Side-chain changes in a minibinder against an actinomycete hydrolase

The target was an alpha/beta hydrolase family protein from Actinomycetes. Its binding site consisted mostly of loops, with a smaller share of helix, and offered both aromatic and charged side chains.

Target sequence: MSSPATPVFLAGFGNSEPEHWQSRWYARTGNGVWVTHESWTSPVRDDWVADLEATLVGIAGPKFLVAHSLGCTLVAEWATEHRNPDITGAFLVAPPDVRGENFPTEAVGFDGSEDVRLPFPALLVASENDPYSSLERSRELAGRWGARLANVGRRGHINTASGLGDWEEGRSLLDESFTR

Starting sequence of the 69-residue minibinder: SRLEEVLARLLADPERREAWEEMSEETREAVREAIADVIEAQGEDYEEPDWPAVFSSVAYRAENGYPDY

The two are predicted to dock like this:
Amino acid sequence: MSSPATPVFLAGFGNSEPEHWQSRWYARTGNGVWVTHESWTSPVRDDWVADLEATLVGIAGPKFLVAHSLGCTLVAEWATEHRNPDITGAFLVAPPDVRGENFPTEAVGFDGSEDVRLPFPALLVASENDPYSSLERSRELAGRWGARLANVGRRGHINTASGLGDWEEGRSLLDESFTR
Amino acid sequence: SRLEEVLARLLADPERREAWEEMSEETREAVREAIADVIEAQGEDYEEPDWPAVFSSVAYRAENGYPDY
Repeated sequence: MSSPATPVFLAGFGNSEPEHWQSRWYARTGNGVWVTHESWTSPVRDDWVADLEATLVGIAGPKFLVAHSLGCTLVAEWATEHRNPDITGAFLVAPPDVRGENFPTEAVGFDGSEDVRLPFPALLVASENDPYSSLERSRELAGRWGARLANVGRRGHINTASGLGDWEEGRSLLDESFTR
Repeated sequence: SRLEEVLARLLADPERREAWEEMSEETREAVREAIADVIEAQGEDYEEPDWPAVFSSVAYRAENGYPDY
């Protein structure tokens, strides 16, 4: 068996506070890499794509993407112009509808994410009552990305306000979807 | 009710009770709605929700007008 993949964490607008499931997973994993940006509240697509690419190039061996919200959009934007054969898969939680009324106006240039098919296995995890994307829109996006879709019920934006703690349900979902 | 029980436990902390009493009516309603949503979502999930995190995150975002990201 090859070495386990390095988990690469992509947070959304405003980063993820320590109580966020993504932050808890990062702390528990011990060997994960957190993609950092100069600004979390004024996201510029080209800057964020460059940050992700630089991070990925610096990681040796297989890597697995764990993204939330705008971080999912970033994966797709990155994939419009970059490839990395060491990416083994992506766990894409609560991507926003980039055409929705609630998409942050501070996020500039994220307008190519719907027009790419991801070149690695991906699972889109959607919530029935996500204020940033309807389940219908998430299903359409999964189709465009070539991702599988998992509906986790009414979990809001699947963030700290969702009360998930360590989100063991989500970890099991990831393991079942990508482990063989 | 389960919502009243959760809120009572949260408000047993004097600091949280003081914050609650200083909140706008709109913020208190946002917190109640978030708790109700989490309770409804629990279903067969036996993990106890992180109620303090729900309370703090929702209140902060509602008072400051930040997106729920």

Binding was never measured; every structure and effect described here came from a computational prediction.

In the starting model, the binder's third helix placed Val38 against target Ser162, Glu40 in a salt bridge with target Arg154, and Ala41 in a backbone hydrogen bond with target Arg155. Binder Asp50, in the following loop, paired with target Arg24 and made a backbone-to-backbone hydrogen bond with target Gly163. From the fourth helix, Ala53, Ser57 and Val58 rested on target Glu19, Thr160 and Ala161, respectively, while Arg61 formed a salt bridge with target Glu17. In the binder's tail, Asp68 hydrogen-bonded to target Tyr132 and Asn159, and Tyr69 lay against target Phe13, Pro104 and Tyr132.

All changes were in the binder. Each design was built from and compared with the reference, meaning the best design so far, initially the starting sequence.

The first design combined p.Asp45Glu with p.Val54Ala and was predicted to diminish binding greatly. Loop residue Asp45 had no steady partner, while Val54, in the fourth helix, lightly touched the target stretch from Thr160 to Gly163. The altered binder could not be placed reliably on the target. Alanine may have left a gap there, but the two changes were not separated, and neither was kept.

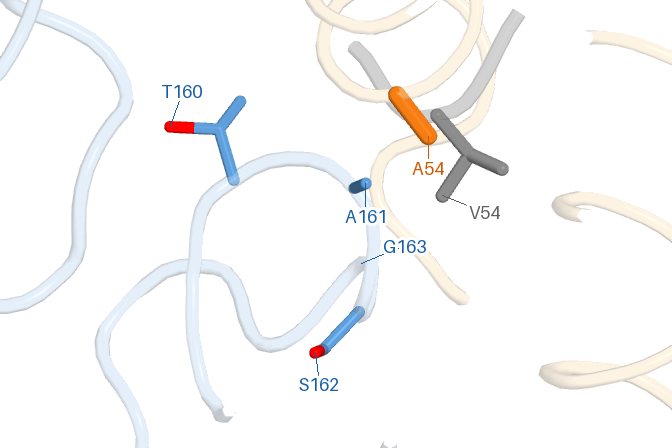
The p.Val54Ala change, with the old side chain in gray, the new one in orange, and target Thr160 to Gly163 in blue. Here and below, any dashes link polar atoms that lie close in one sampled model; the text goes by what most predictions agree on, which may be fewer bonds.

With p.Pro49Val, the modelled interaction got weaker. Both residues only grazed target Gly163, but the neighboring binder Asp50 lost its backbone hydrogen bond to that glycine. Proline restricts the backbone and may have held this loop in a suitable shape, so it stayed.

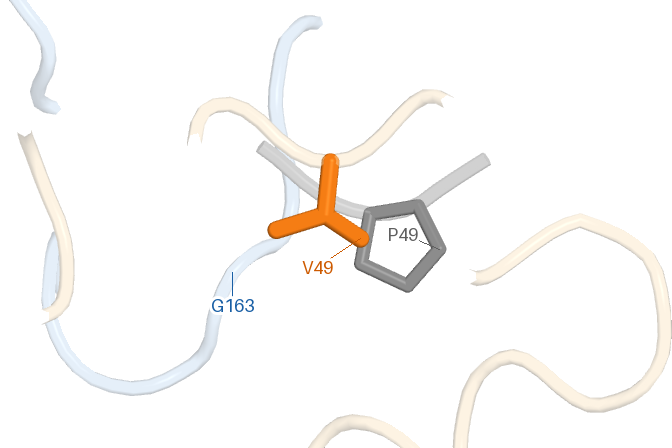
The p.Pro49Val change beside target Gly163.

Pairing p.Asp37Thr with p.Val54Asn made the modelled interaction much weaker. Asp37, in the third helix, had no stable contact to lose, whereas asparagine put a polar amide where valine had skimmed target Thr160 to Gly163. An amide shielded from water without partners can be costly, but no dependable complex emerged to support that explanation. The pair was dropped.

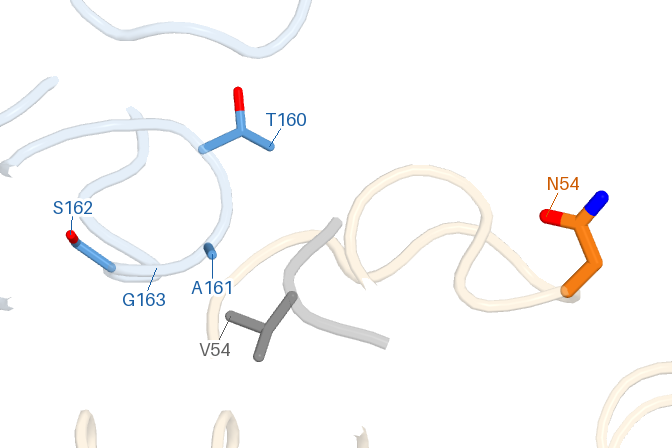
The p.Val54Asn change overlaid on the reference pose, near target Thr160 to Gly163.

On its own, p.Asp37Ser left predicted binding essentially unchanged. Serine brushed target Asn129, where aspartate had made no lasting contact. The negative charge therefore seemed dispensable, though removing it earned nothing, and the reference stood.

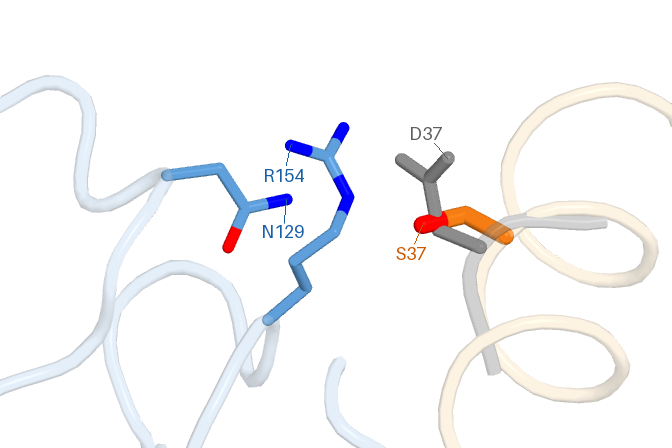
The p.Asp37Ser change with target Asn129 and Arg154.

A design carrying p.Val54Ile and p.Ser57Ala was predicted to diminish binding sharply and was set aside. Its position on the target was uncertain. Isoleucine added bulk beside target Thr160 to Gly163, and alanine removed the hydroxyl from a serine that had rested on target Thr160. Crowding, the missing polar group or both could have been responsible.

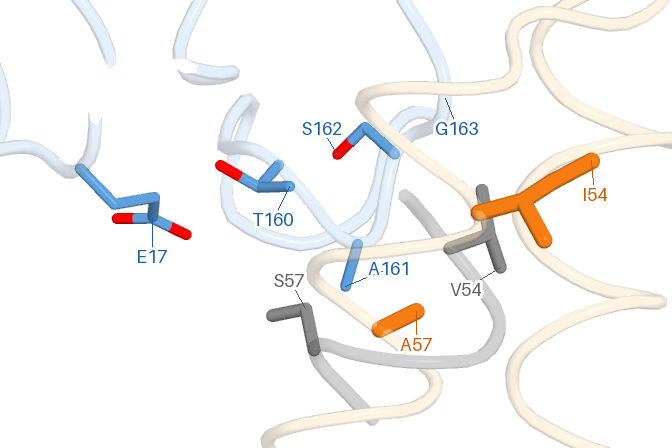
The p.Val54Ile and p.Ser57Ala changes overlaid on the reference pose, with target Glu17 and Thr160 to Gly163.

After p.Asp50His and p.Asp68Ser, the modelled interaction became far weaker. Both loop aspartates had made specific polar contacts, Asp50 with target Arg24 and Gly163, and Asp68 with target Tyr132 and Asn159. Histidine cannot supply a negative charge to an arginine, and serine has a shorter reach. Either might explain why no credible bound arrangement remained, and both were discarded.

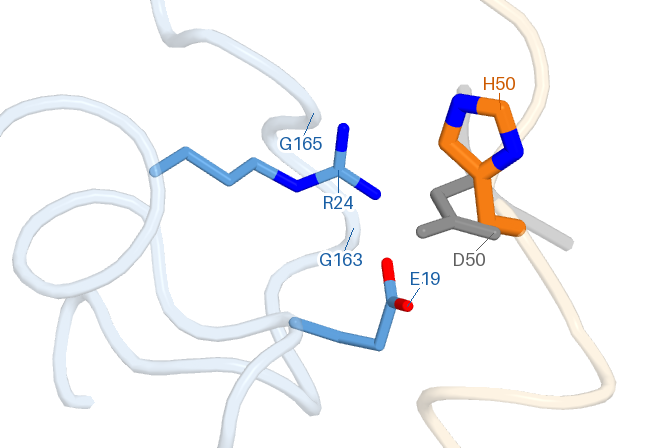
The p.Asp50His change among target Glu19, Arg24, Gly163 and Gly165.

Together, p.Asp37Tyr and p.Val54Thr were predicted to diminish binding severely. The binder had no well-defined placement and was not kept. Tyrosine added a large ring at a previously unengaged position, while threonine preserved valine's shape but brought a hydroxyl next to target Thr160 to Gly163. Smaller, larger and polar replacements of Val54 had now all fared badly, suggesting a snug nonpolar fit, although each had come with a second change.

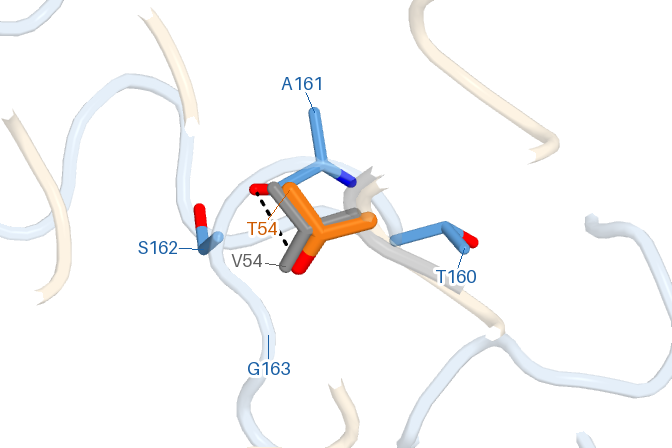
The p.Val54Thr change next to target Thr160 to Gly163.

The single change p.Asp37Phe weakened the modelled interaction. Unlike aspartate, the ring settled against target Asn129 and Gly156, and binder Asp50 gained contact with target Gly165. These added contacts did not explain the decline, a reminder that touching more surface need not help. Asp37 was retained.

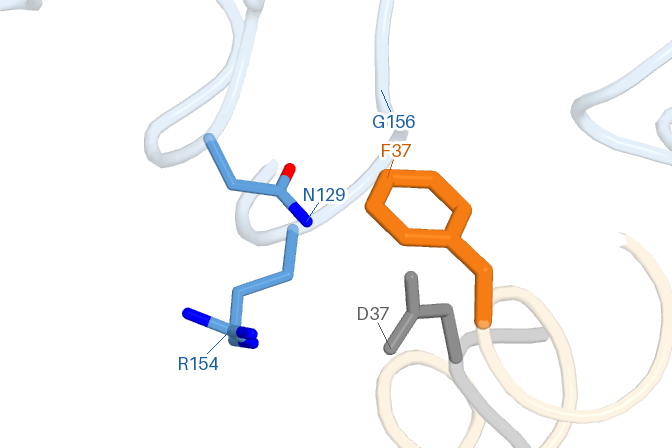
The p.Asp37Phe change with target Asn129, Arg154 and Gly156.

At the binder's C terminus, p.Tyr69Phe was predicted to boost binding. Phenylalanine kept the contacts with target Phe13, Pro104 and Tyr132 and also reached target Leu70, Pro96 and Phe103. Losing the hydroxyl probably let the ring sit more comfortably in this largely hydrophobic pocket. This design became the reference.

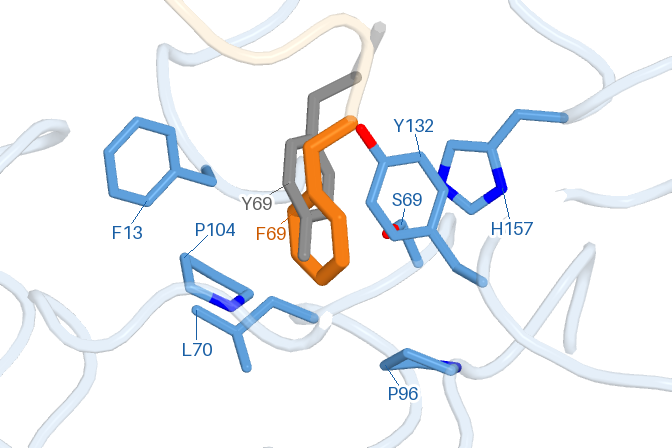
The p.Tyr69Phe change amid target residues including Phe13, Leu70, Pro96, Pro104 and Tyr132.

Nearby, p.Pro67Gly made the modelled interaction weaker and was not carried forward. Proline had leaned on target Phe13, whereas glycine merely grazed target Tyr132. The change removed nonpolar surface and probably loosened the tail leading to binder Phe69.

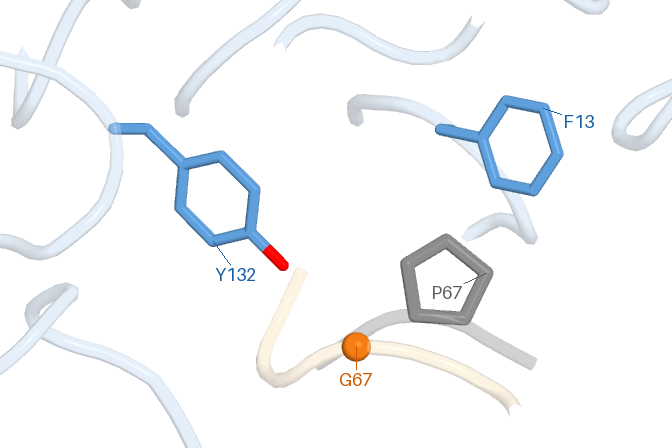
The p.Pro67Gly change with target Phe13 and Tyr132.

When p.Ser57Tyr was combined with p.Asp68Met, the modelled interaction got stronger. In the reference, Ser57 had touched target Thr160 and hydrogen-bonded to target Glu17; tyrosine instead spread across target Glu17, Thr160 and Ala161. Met68 made a backbone hydrogen bond with target Asn159, but aspartate's bond to target Tyr132 disappeared, as did the salt bridge from binder Arg61 to target Glu17. Broader packing may have outweighed these losses, though neither change could be credited alone. Both entered the reference.

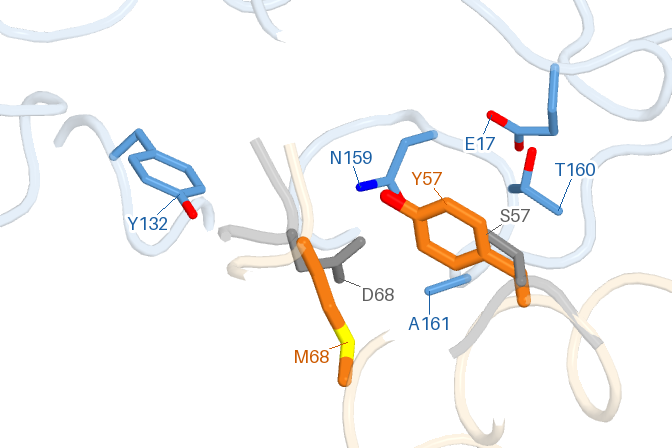
The p.Ser57Tyr and p.Asp68Met changes with target Glu17, Tyr132, Asn159, Thr160 and Ala161.

Introducing p.Ala41Val and p.Ala53Met was predicted to diminish binding greatly. Ala41 had made a backbone hydrogen bond with target Arg155, and Ala53 had sat against target Glu19. Larger side chains may not have fitted where the helices approached the target so closely, but the complex was too uncertain to show this. Both alanines stayed.

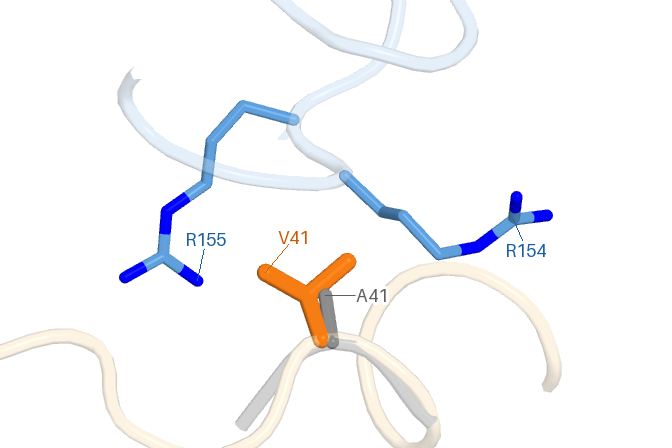
The p.Ala41Val change overlaid on the reference pose, beside target Arg154 and Arg155.

With p.Ala53Gln and p.Tyr57Gln, the modelled interaction grew much weaker, and no trustworthy placement was found. One glutamine lengthened the side chain facing target Glu19; the other replaced the ring covering target Glu17, Thr160 and Ala161. Crowding at binder position 53 would fit the methionine result too, but lost aromatic packing was also plausible. The reference remained as it was.

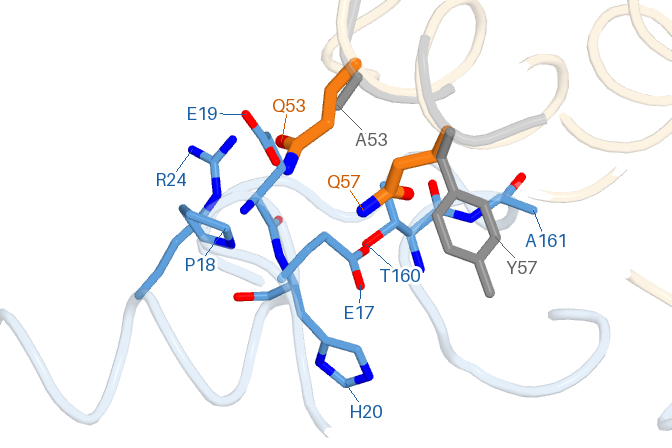
The p.Ala53Gln and p.Tyr57Gln changes overlaid on the reference pose, with target residues including Glu17, Glu19, Thr160 and Ala161.

In the third helix, p.Gln42Asn was predicted to boost binding. Glutamine had lacked a steady partner, while the shorter asparagine hydrogen-bonded to target Arg155. A close approach between two negative charges, binder Asp45 and target Glu169, also vanished. Both effects may have helped, and Asn42 joined the reference.

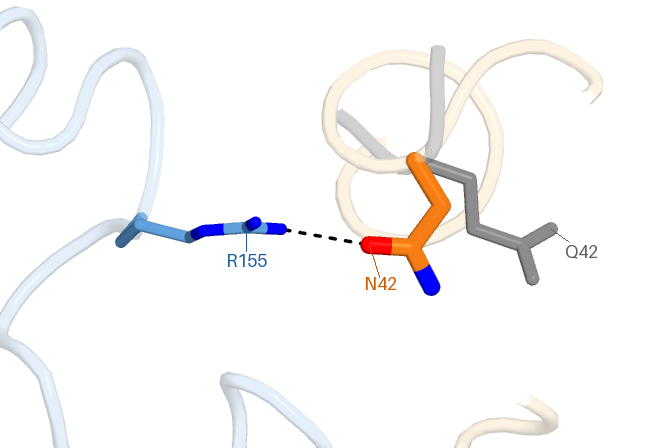
The p.Gln42Asn change beside target Arg155.

The combination of p.Tyr46Pro and p.Arg61His strengthened the modelled interaction and became the reference. Neither position held a steady target contact before or after, so contacts offered no explanation. Proline might have stiffened its loop, and Arg61 had already lost its salt bridge, but the separate contributions were unknown.

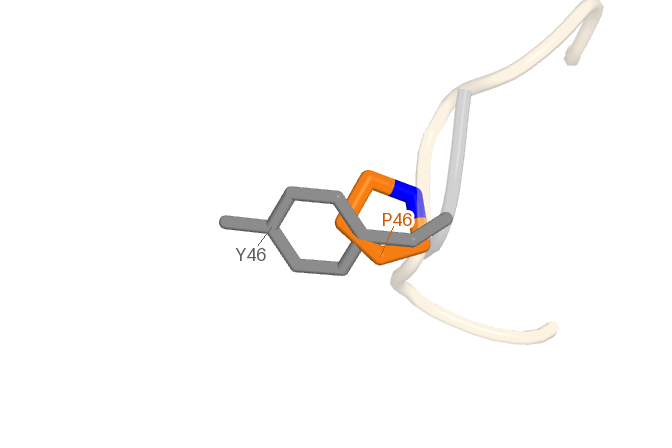
The p.Tyr46Pro change, with no target residue close enough to be drawn.

Predicted binding stayed about level with p.Phe69Leu. Leucine touched the same target residues as phenylalanine did in this reference, namely Phe13, Pro104 and Tyr132. A backbone hydrogen bond to target Asn159 was lost, while binder Pro67 gained contact with target Phe13. The pocket thus appeared to accept an aliphatic side chain as well as a ring. Phe69 was kept.

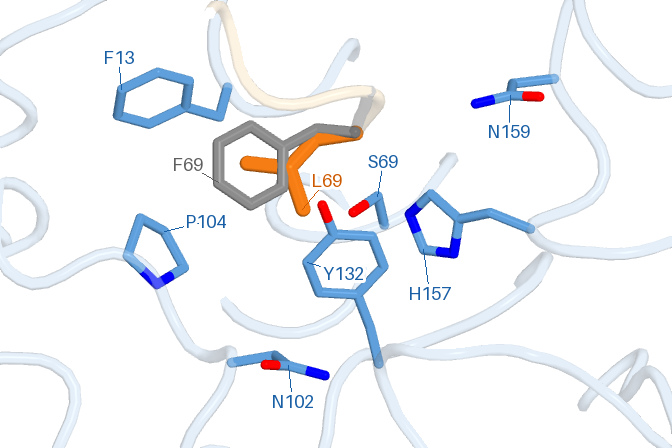
The p.Phe69Leu change with target residues including Phe13, Pro104, Tyr132 and Asn159.

The best design overall carried p.Gln42Asn, p.Tyr46Pro, p.Ser57Tyr, p.Arg61His, p.Asp68Met and p.Tyr69Phe. Its modelled interaction was far stronger than that of the starting binder, and its interface was predicted with confidence.

Final sequence: SRLEEVLARLLADPERREAWEEMSEETREAVREAIADVIEANGEDPEEPDWPAVFSYVAYHAENGYPMF

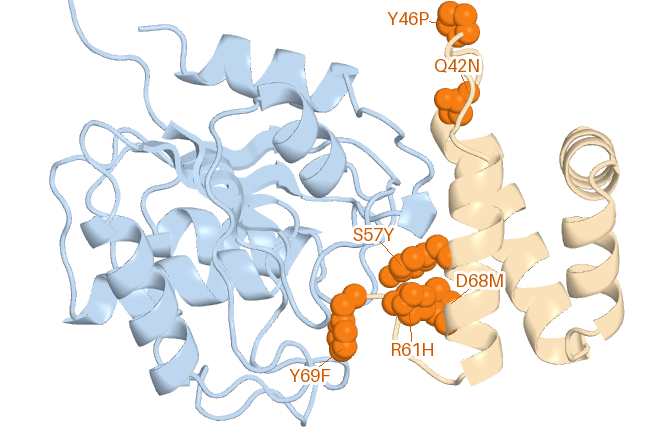
The whole final complex, with the target in pale blue, the binder in pale orange, and side chains that differ from the start as orange spheres.

For this target, the predictions favored a hydrophobic residue at binder position 69, phenylalanine or leucine, against target Phe13, Pro104 and Tyr132. They also favored Tyr57 lying across target Glu17, Thr160 and Ala161, together with Met68 and its backbone bond to target Asn159. Binder Asp50 supplied an acidic partner for target Arg24 and a backbone bond to target Gly163, while compact nonpolar Val38, Ala53 and Val58 met target Ser162, Glu19 and Ala161. Around that core, the short amide of Asn42 and the Pro46 and His61 pair were preferred.

The predictions argued against valine in place of binder Pro49, glycine in place of Pro67, and phenylalanine at position 37. Less certainly, because the evidence came from paired changes, they disfavored replacing Val54 or Asp50, enlarging Ala41 or Ala53, and giving up the ring of Tyr57.